# Side-chain swaps in a minibinder against the CS domain of NudC domain-containing protein 2

This site on the CS domain of mouse NudC domain-containing protein 2 poses a problem in polar recognition. A threonine-bearing strand runs between an acidic patch and loops that carry arginines, so a binder must compete with water while accommodating both kinds of charge.

Target sequence: CGTPWGQWYQTLEEVFIEVQVPPGTRAQDIQCGLQSRHVALAVGGREILKGKLFDSTIADEGTWTLEDRKMVRIVLTKTKRDAANCWTSLL

Starting design, a helical minibinder of 68 residues: SSPRERRLQRMRRRLKQIIQDLLDLLRSIKQIPREYGMEKRKKAALAATKAMIRAAQNMLFDVEEALQ

The predicted pose of the binder on its target:
Amino acid sequence: CGTPWGQWYQTLEEVFIEVQVPPGTRAQDIQCGLQSRHVALAVGGREILKGKLFDSTIADEGTWTLEDRKMVRIVLTKTKRDAANCWTSLL
Amino acid sequence: SSPRERRLQRMRRRLKQIIQDLLDLLRSIKQIPREYGMEKRKKAALAATKAMIRAAQNMLFDVEEALQ
């Protein structure tokens, strides 16, 4: 699914959020909060993404990485992993 | 290329490989079944692995800046 800031997609078990960031962005410039039902991402103090997730995730398993110095990739683990539990929106 | 540049490029390659290996480890830790009874150690291992990824990414950024 495309968005103004990048894209998100999912598998049965995980949600992936990929956010475009300016070249030269450092990991220390990124503020990312990952909670069971909430996500927040700011880069250099500018809020890019913030909101309540469609469904709950396992907070301790949520991760983010800065990849190729131009993309932040967030990986969240769904709490409901049944084949019928497809997210129809990110937030 | 200069000896400094070659040393930095070796470091860049090593850091990229380390980050990939840590991401693979993180994925494996996530897959530890709850029924194994390792939830406290799983939580600690997740936190430690995430911290190592962050540190390696910070160093990779510095190395890539030095190569500019």

All structures and binding outcomes here are computational predictions, with no experimental measurement behind them. Each variant is made from the best design so far, and swap positions always refer to the binder.

## Variant 1

Swapping R to Q at position 54 and F to V at position 61 gives worse predicted binding than the start. Both sit on helix 2. Glutamine still rests against target W64, but the smaller valine keeps only R26 of the phenylalanine's target partners, G24, R26 and R69. Salt bridges to target D60 and R69 also disappear. Lost packing plausibly contributes, though neither swap is isolated.

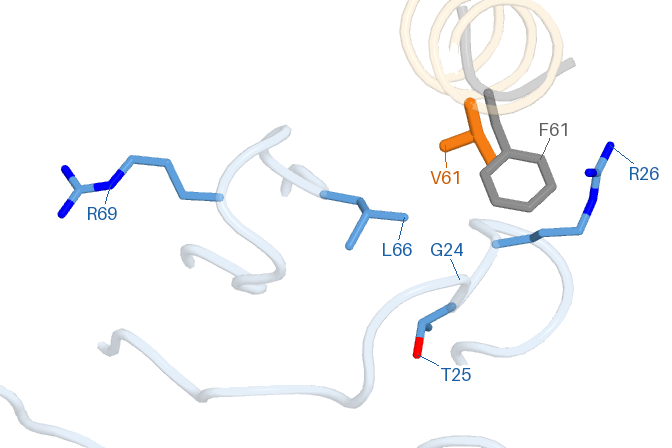
F to V at position 61 near target G24, R26 and R69, with the old side chain gray, the new one orange and target residues blue. The close-ups each come from a single predicted structure, whose polar contacts are dashed; the text goes by what most predictions agree on, which may be fewer bonds.

## Variant 2

With N to Y at position 58, predicted affinity improves slightly over the start. Asparagine only grazes target A27 and Q28 from helix 2, whereas tyrosine packs against both, suggesting that the larger side chain closes a gap. The swap is carried forward.

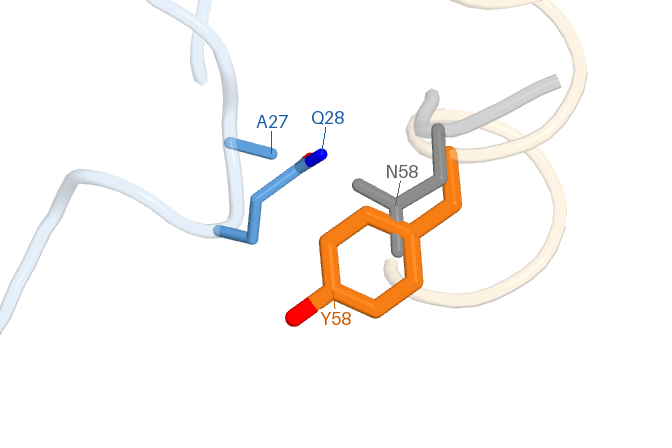
N to Y at position 58, beside target A27 and Q28.

## Variant 3

The variant with L to T at position 23 and E to D at position 65 is predicted to bind worse than the best design so far. On helix 1, threonine loses leucine's light contact with target T65. On helix 2, the shorter acid pairs with target R26 instead of R69. Binder Q57 also loses its hold on target T65 and L66, so a looser grip on the strand may be responsible.

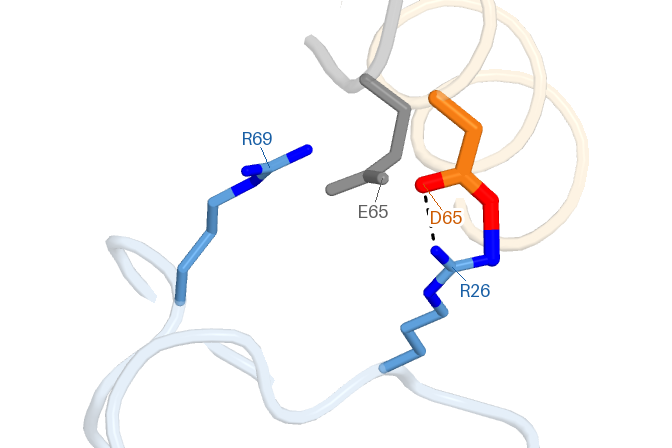
E to D at position 65, with target R26 and R69.

## Variant 4

Swapping K to Y at position 50 gives far worse predicted binding. From helix 2, lysine hydrogen-bonds to the backbone of target D60 and G62 and lies against T63. With tyrosine, the binder cannot be placed reliably. A rigid, bulky ring probably cannot fit where a flexible amine reaches backbone carbonyls.

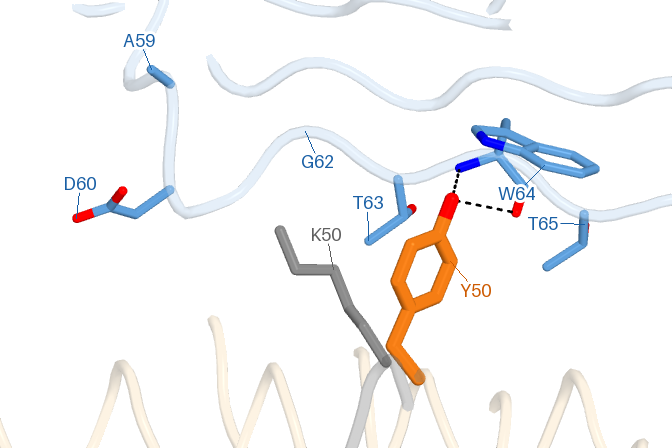
K to Y at position 50, near target D60, G62 and T63.

## Variant 5

With Q to R at position 20 and Y to N at position 58, predicted affinity probably diminishes. Position 20, on helix 1, makes no lasting target contact with either side chain. Asparagine gives up the close fit against target A27 and Q28, making it the likelier cause of any decline.

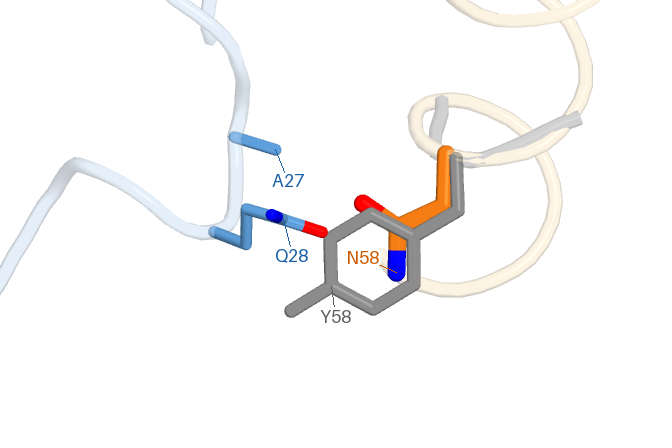
Y to N at position 58, beside target A27 and Q28.

## Variant 6

The variant with R to K at position 41 and R to Q at position 54 is judged about equivalent in predicted binding, and is not kept. Position 41, on helix 2, stays clear of the target. Glutamine loses arginine's hydrogen bond to the backbone of target W64 and most of its packing there. This tolerance points to valine as the main liability in variant 1.

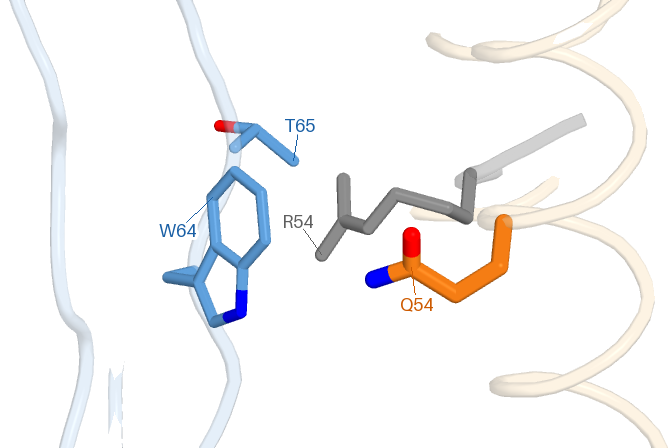
R to Q at position 54, with target W64 and T65.

## Variant 7

Swapping L to Q at position 46 and F to D at position 61 gives better predicted binding. On helix 2, glutamine only brushes target D60 and E61, where leucine packed against D60. Aspartate keeps contact with target R26, trades R69 for A27, and hydrogen-bonds to the backbone of A27 and Q28. A short acceptor suits exposed backbone amides and may explain the gain, although binder R27 also acquires a salt bridge to target E14. Both swaps are carried forward.

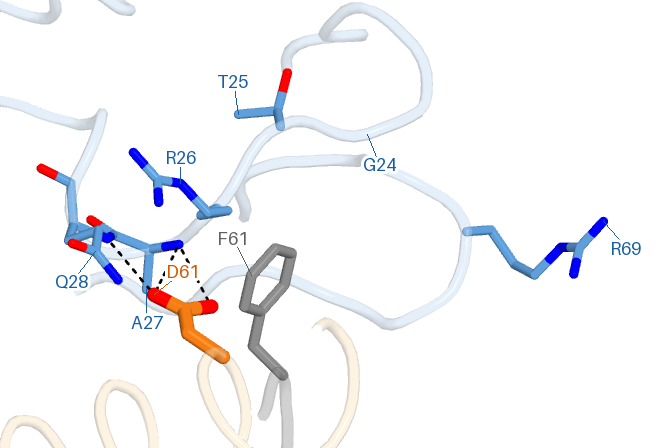
F to D at position 61, near target R26, A27, Q28 and R69.

## Variant 8

With K to R at position 30 and K to V at position 50, predicted affinity diminishes. On helix 1, arginine contacts target T63 and V75 in place of E14, E61 and T77. Valine touches target T63 and T65, but its side chain cannot donate lysine's hydrogen bonds to the D60 and G62 backbone. The binder shifts on the target, and either swap could be the cause.

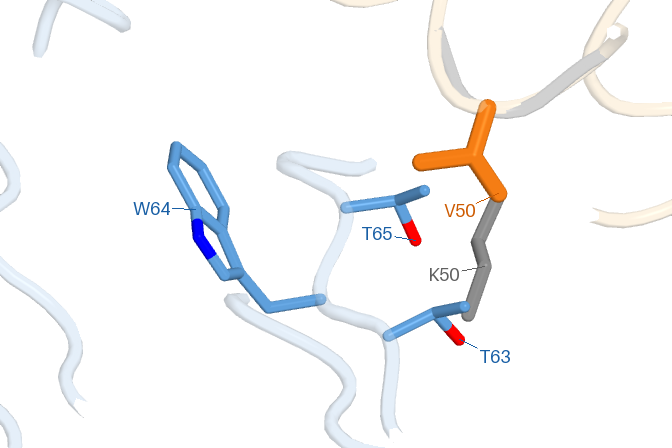
K to V at position 50 near target T63, W64 and T65, with the old binder overlaid on the new pose.

## Variant 9

The variant with Y to F at position 58 and D to S at position 61 is predicted to bind worse. Phenylalanine preserves packing against target A27 and Q28, and a backbone hydrogen bond to Q28 appears. Serine bonds to the backbone of target A27 but no longer Q28. Salt bridges rearrange elsewhere too, so the contacts identify no single cause.

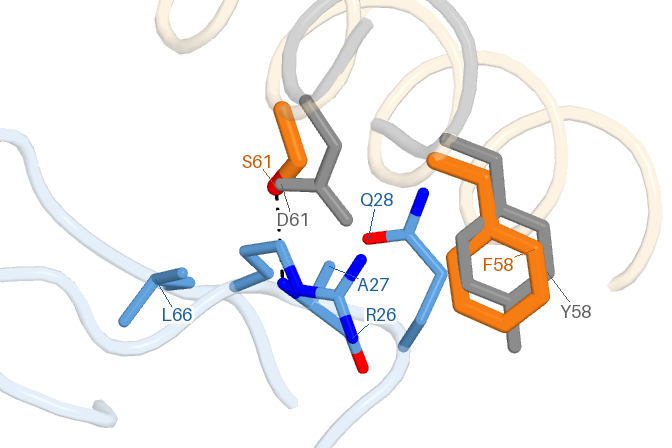
D to S at position 61 and Y to F at position 58, with target R26, A27 and Q28.

## Variant 10

Swapping K to L at position 30 and K to S at position 50 gives far worse predicted binding. No dependable bound arrangement emerges. Leucine cannot reproduce lysine's salt bridge to target E14 or hydrogen bond to T77, and serine is probably too short to span the target backbone at D60 and G62. Their effects cannot be separated.

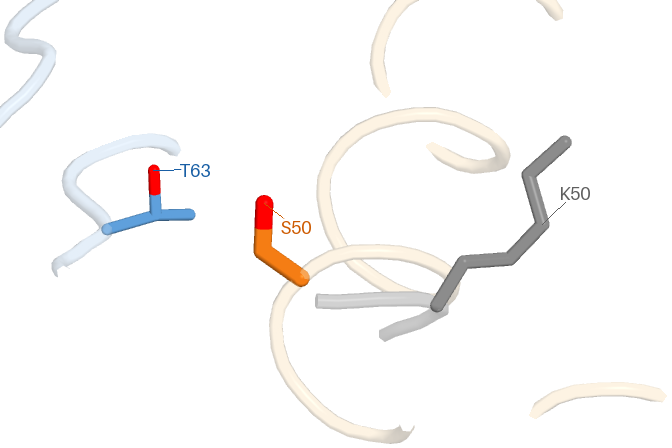
K to S at position 50 near target T63, with the old binder overlaid on the new pose.

## Variant 11

With Q to L at position 46 and D to S at position 61, predicted affinity improves. Leucine again packs against target D60. Serine keeps contact with target R26 and the bond to the A27 backbone, while target Q28 now takes its hydrogen bonds from binder Y58 and D62. Since serine also appears in variant 9, its value may depend on its neighbours, or leucine may supply the gain. Both swaps are carried forward.

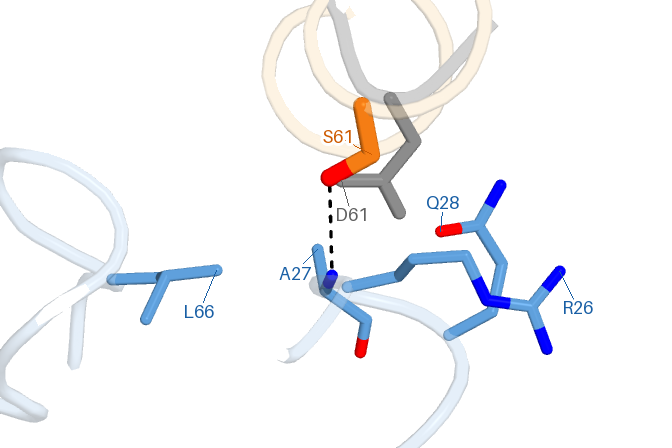
D to S at position 61, near target R26, A27 and Q28.

## Variant 12

The variant with Y to F at position 58 and E to D at position 65 is predicted to bind about as well as the best design so far, which stands. Phenylalanine reproduces the contacts with target A27 and Q28, suggesting that the hydroxyl is dispensable. Aspartate keeps the salt bridge to target R26 and adds one to R69, without evident benefit.

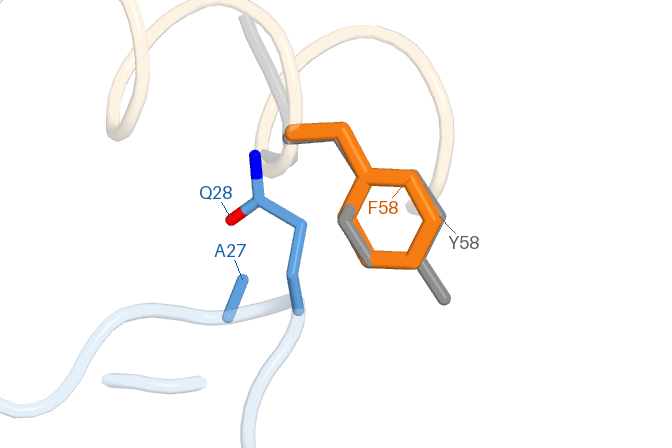
Y to F at position 58, beside target A27 and Q28.

## Variant 13

Swapping K to N at position 50 and R to L at position 54 gives roughly equivalent predicted binding, and neither swap is kept. Asparagine loses the bond to target D60 but hydrogen-bonds to the G62 backbone and to T63. Leucine rests against target W64 without arginine's backbone bond. Hydrogen bonding to the target backbone may therefore matter more than charge at position 50.

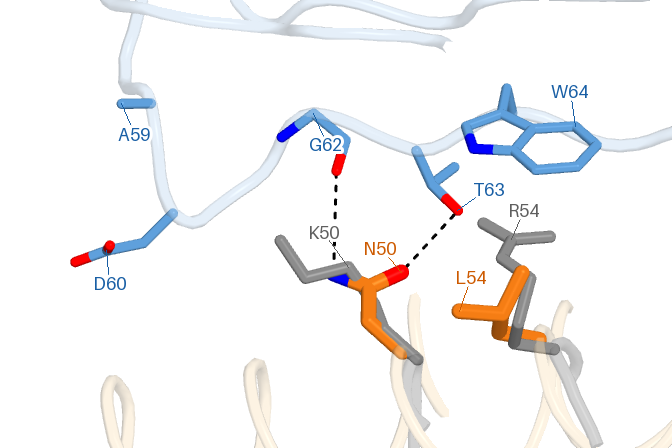
K to N at position 50 and R to L at position 54, with target D60, G62, T63 and W64.

## Variant 14

With K to I at position 43 and R to M at position 54, predicted affinity is about unchanged, and the best design so far stands. Isoleucine, on helix 2, forfeits a salt bridge to target D60, and methionine keeps only the packing against target W64. Binder R34 gains salt bridges to target D60 and E61, which may compensate.

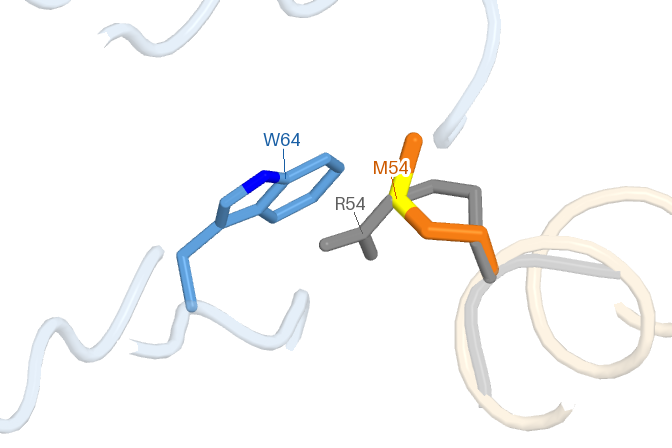
R to M at position 54, beside target W64.

## Variant 15

The variant with Y to N at position 58 and E to D at position 65 is judged about equivalent in modelled binding, and is set aside. Asparagine loses target A27 but keeps both contacts with Q28, and aspartate still pairs with target R26. New salt bridges, from binder D62 to target R26 and binder E64 to target K70, may offset the missing ring.

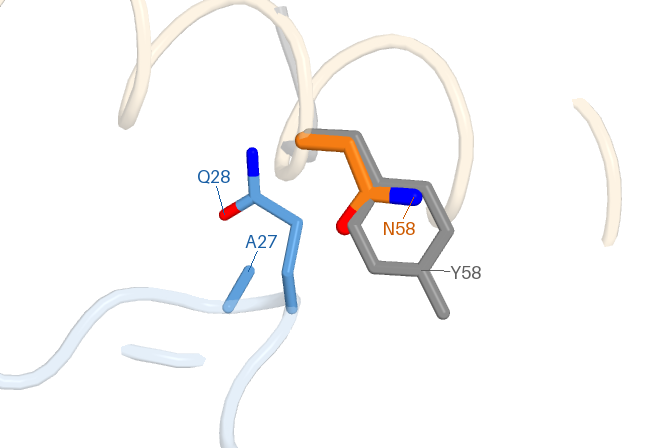
Y to N at position 58, near target A27 and Q28.

## Variant 16

Swapping K to R at position 30 and Y to F at position 58 gives worse predicted binding. Arginine keeps lysine's contacts with target E61, adding a salt bridge to E14 and a hydrogen bond to T63. Phenylalanine packs as tyrosine does, though the backbone bond to target Q28 is lost. Its tolerance in variant 12 casts suspicion on arginine, but the contacts do not readily explain the decline.

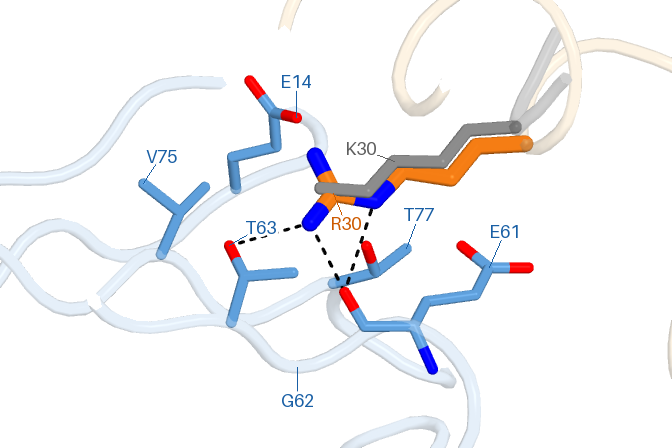
K to R at position 30, with target E14, E61 and T63.

## Variant 17

With Q to N at position 31 and Y to N at position 58, predicted affinity diminishes slightly. Position 31, on helix 1, has no stable target partner before or after. Position 58 loses its packing against target A27, and binder R54 loses its bond to the target W64 backbone. The result fits a modest contribution from the ring.

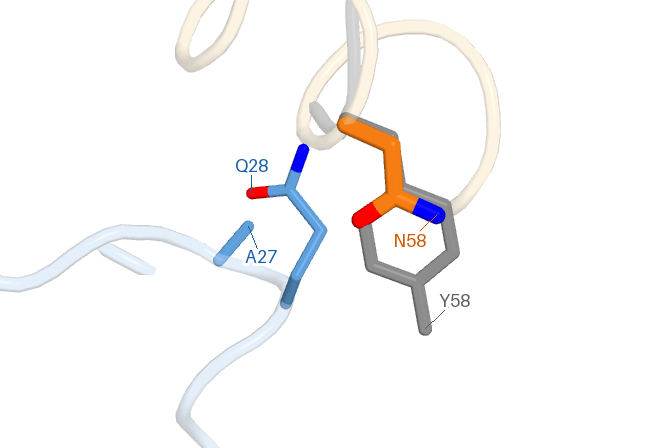
Y to N at position 58, with target A27 and Q28.

## Variant 18

The variant with Y to M at position 58 and E to Y at position 64 is predicted to bind about equally well, and is not kept. Methionine packs against target Q28 alone. Near the end of helix 2, tyrosine lies against target R69 without glutamate's salt bridge. Neither that bridge nor a ring at position 58 appears essential.

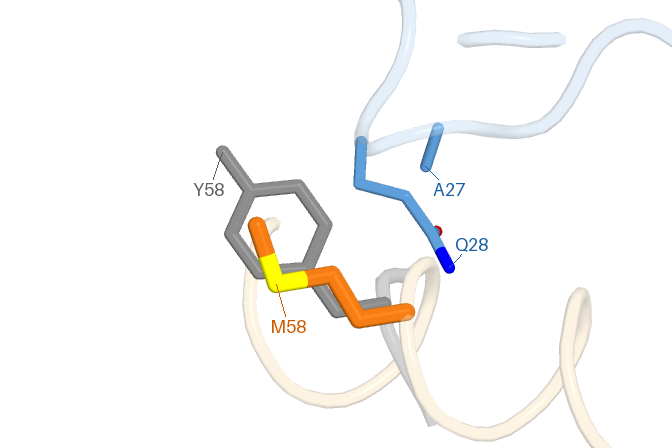
Y to M at position 58, beside target A27 and Q28.

## What the predictions favor

The overall best is variant 11, with far better predicted binding than the start and a moderately confident modelled interface. Its net changes are N to Y at position 58 and F to S at position 61.

Final sequence: SSPRERRLQRMRRRLKQIIQDLLDLLRSIKQIPREYGMEKRKKAALAATKAMIRAAQYMLSDVEEALQ

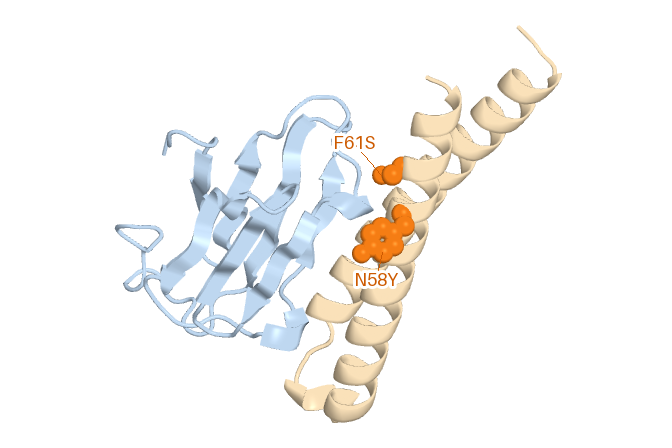
The final complex, with the target pale blue, the binder pale orange and side chains that differ from the start as orange spheres.

The predictions favor a binder that hydrogen-bonds to this target's exposed backbone. Binder position 50 calls for a donor that reaches target G62: lysine serves, and asparagine is tolerated in the one pairing tried. Tyrosine is strongly disfavored there, while valine and serine appear only in poorer double swaps. Lysine is favored at position 30, against target E61. Every variant with arginine or leucine there fares worse, though each carries a second swap.

Near target R26, A27 and Q28, the predictions favor a small polar residue at binder position 61, best as serine accompanied by leucine at position 46 against target D60. Valine at position 61 is probably best avoided. A large side chain such as tyrosine at position 58 offers a slight advantage, and it seems prudent to preserve binder L23 and Q57 along the strand.

Position 54 accepts varied side chains against target W64. Binder K42 and K43 complement the acidic patch, and binder E64 and E65 the target's arginines, but several salt bridges come and go with little predicted effect. The predictions favor keeping the backbone hydrogen bonds at the core of the site, and the packing around them, over adding more charge pairs.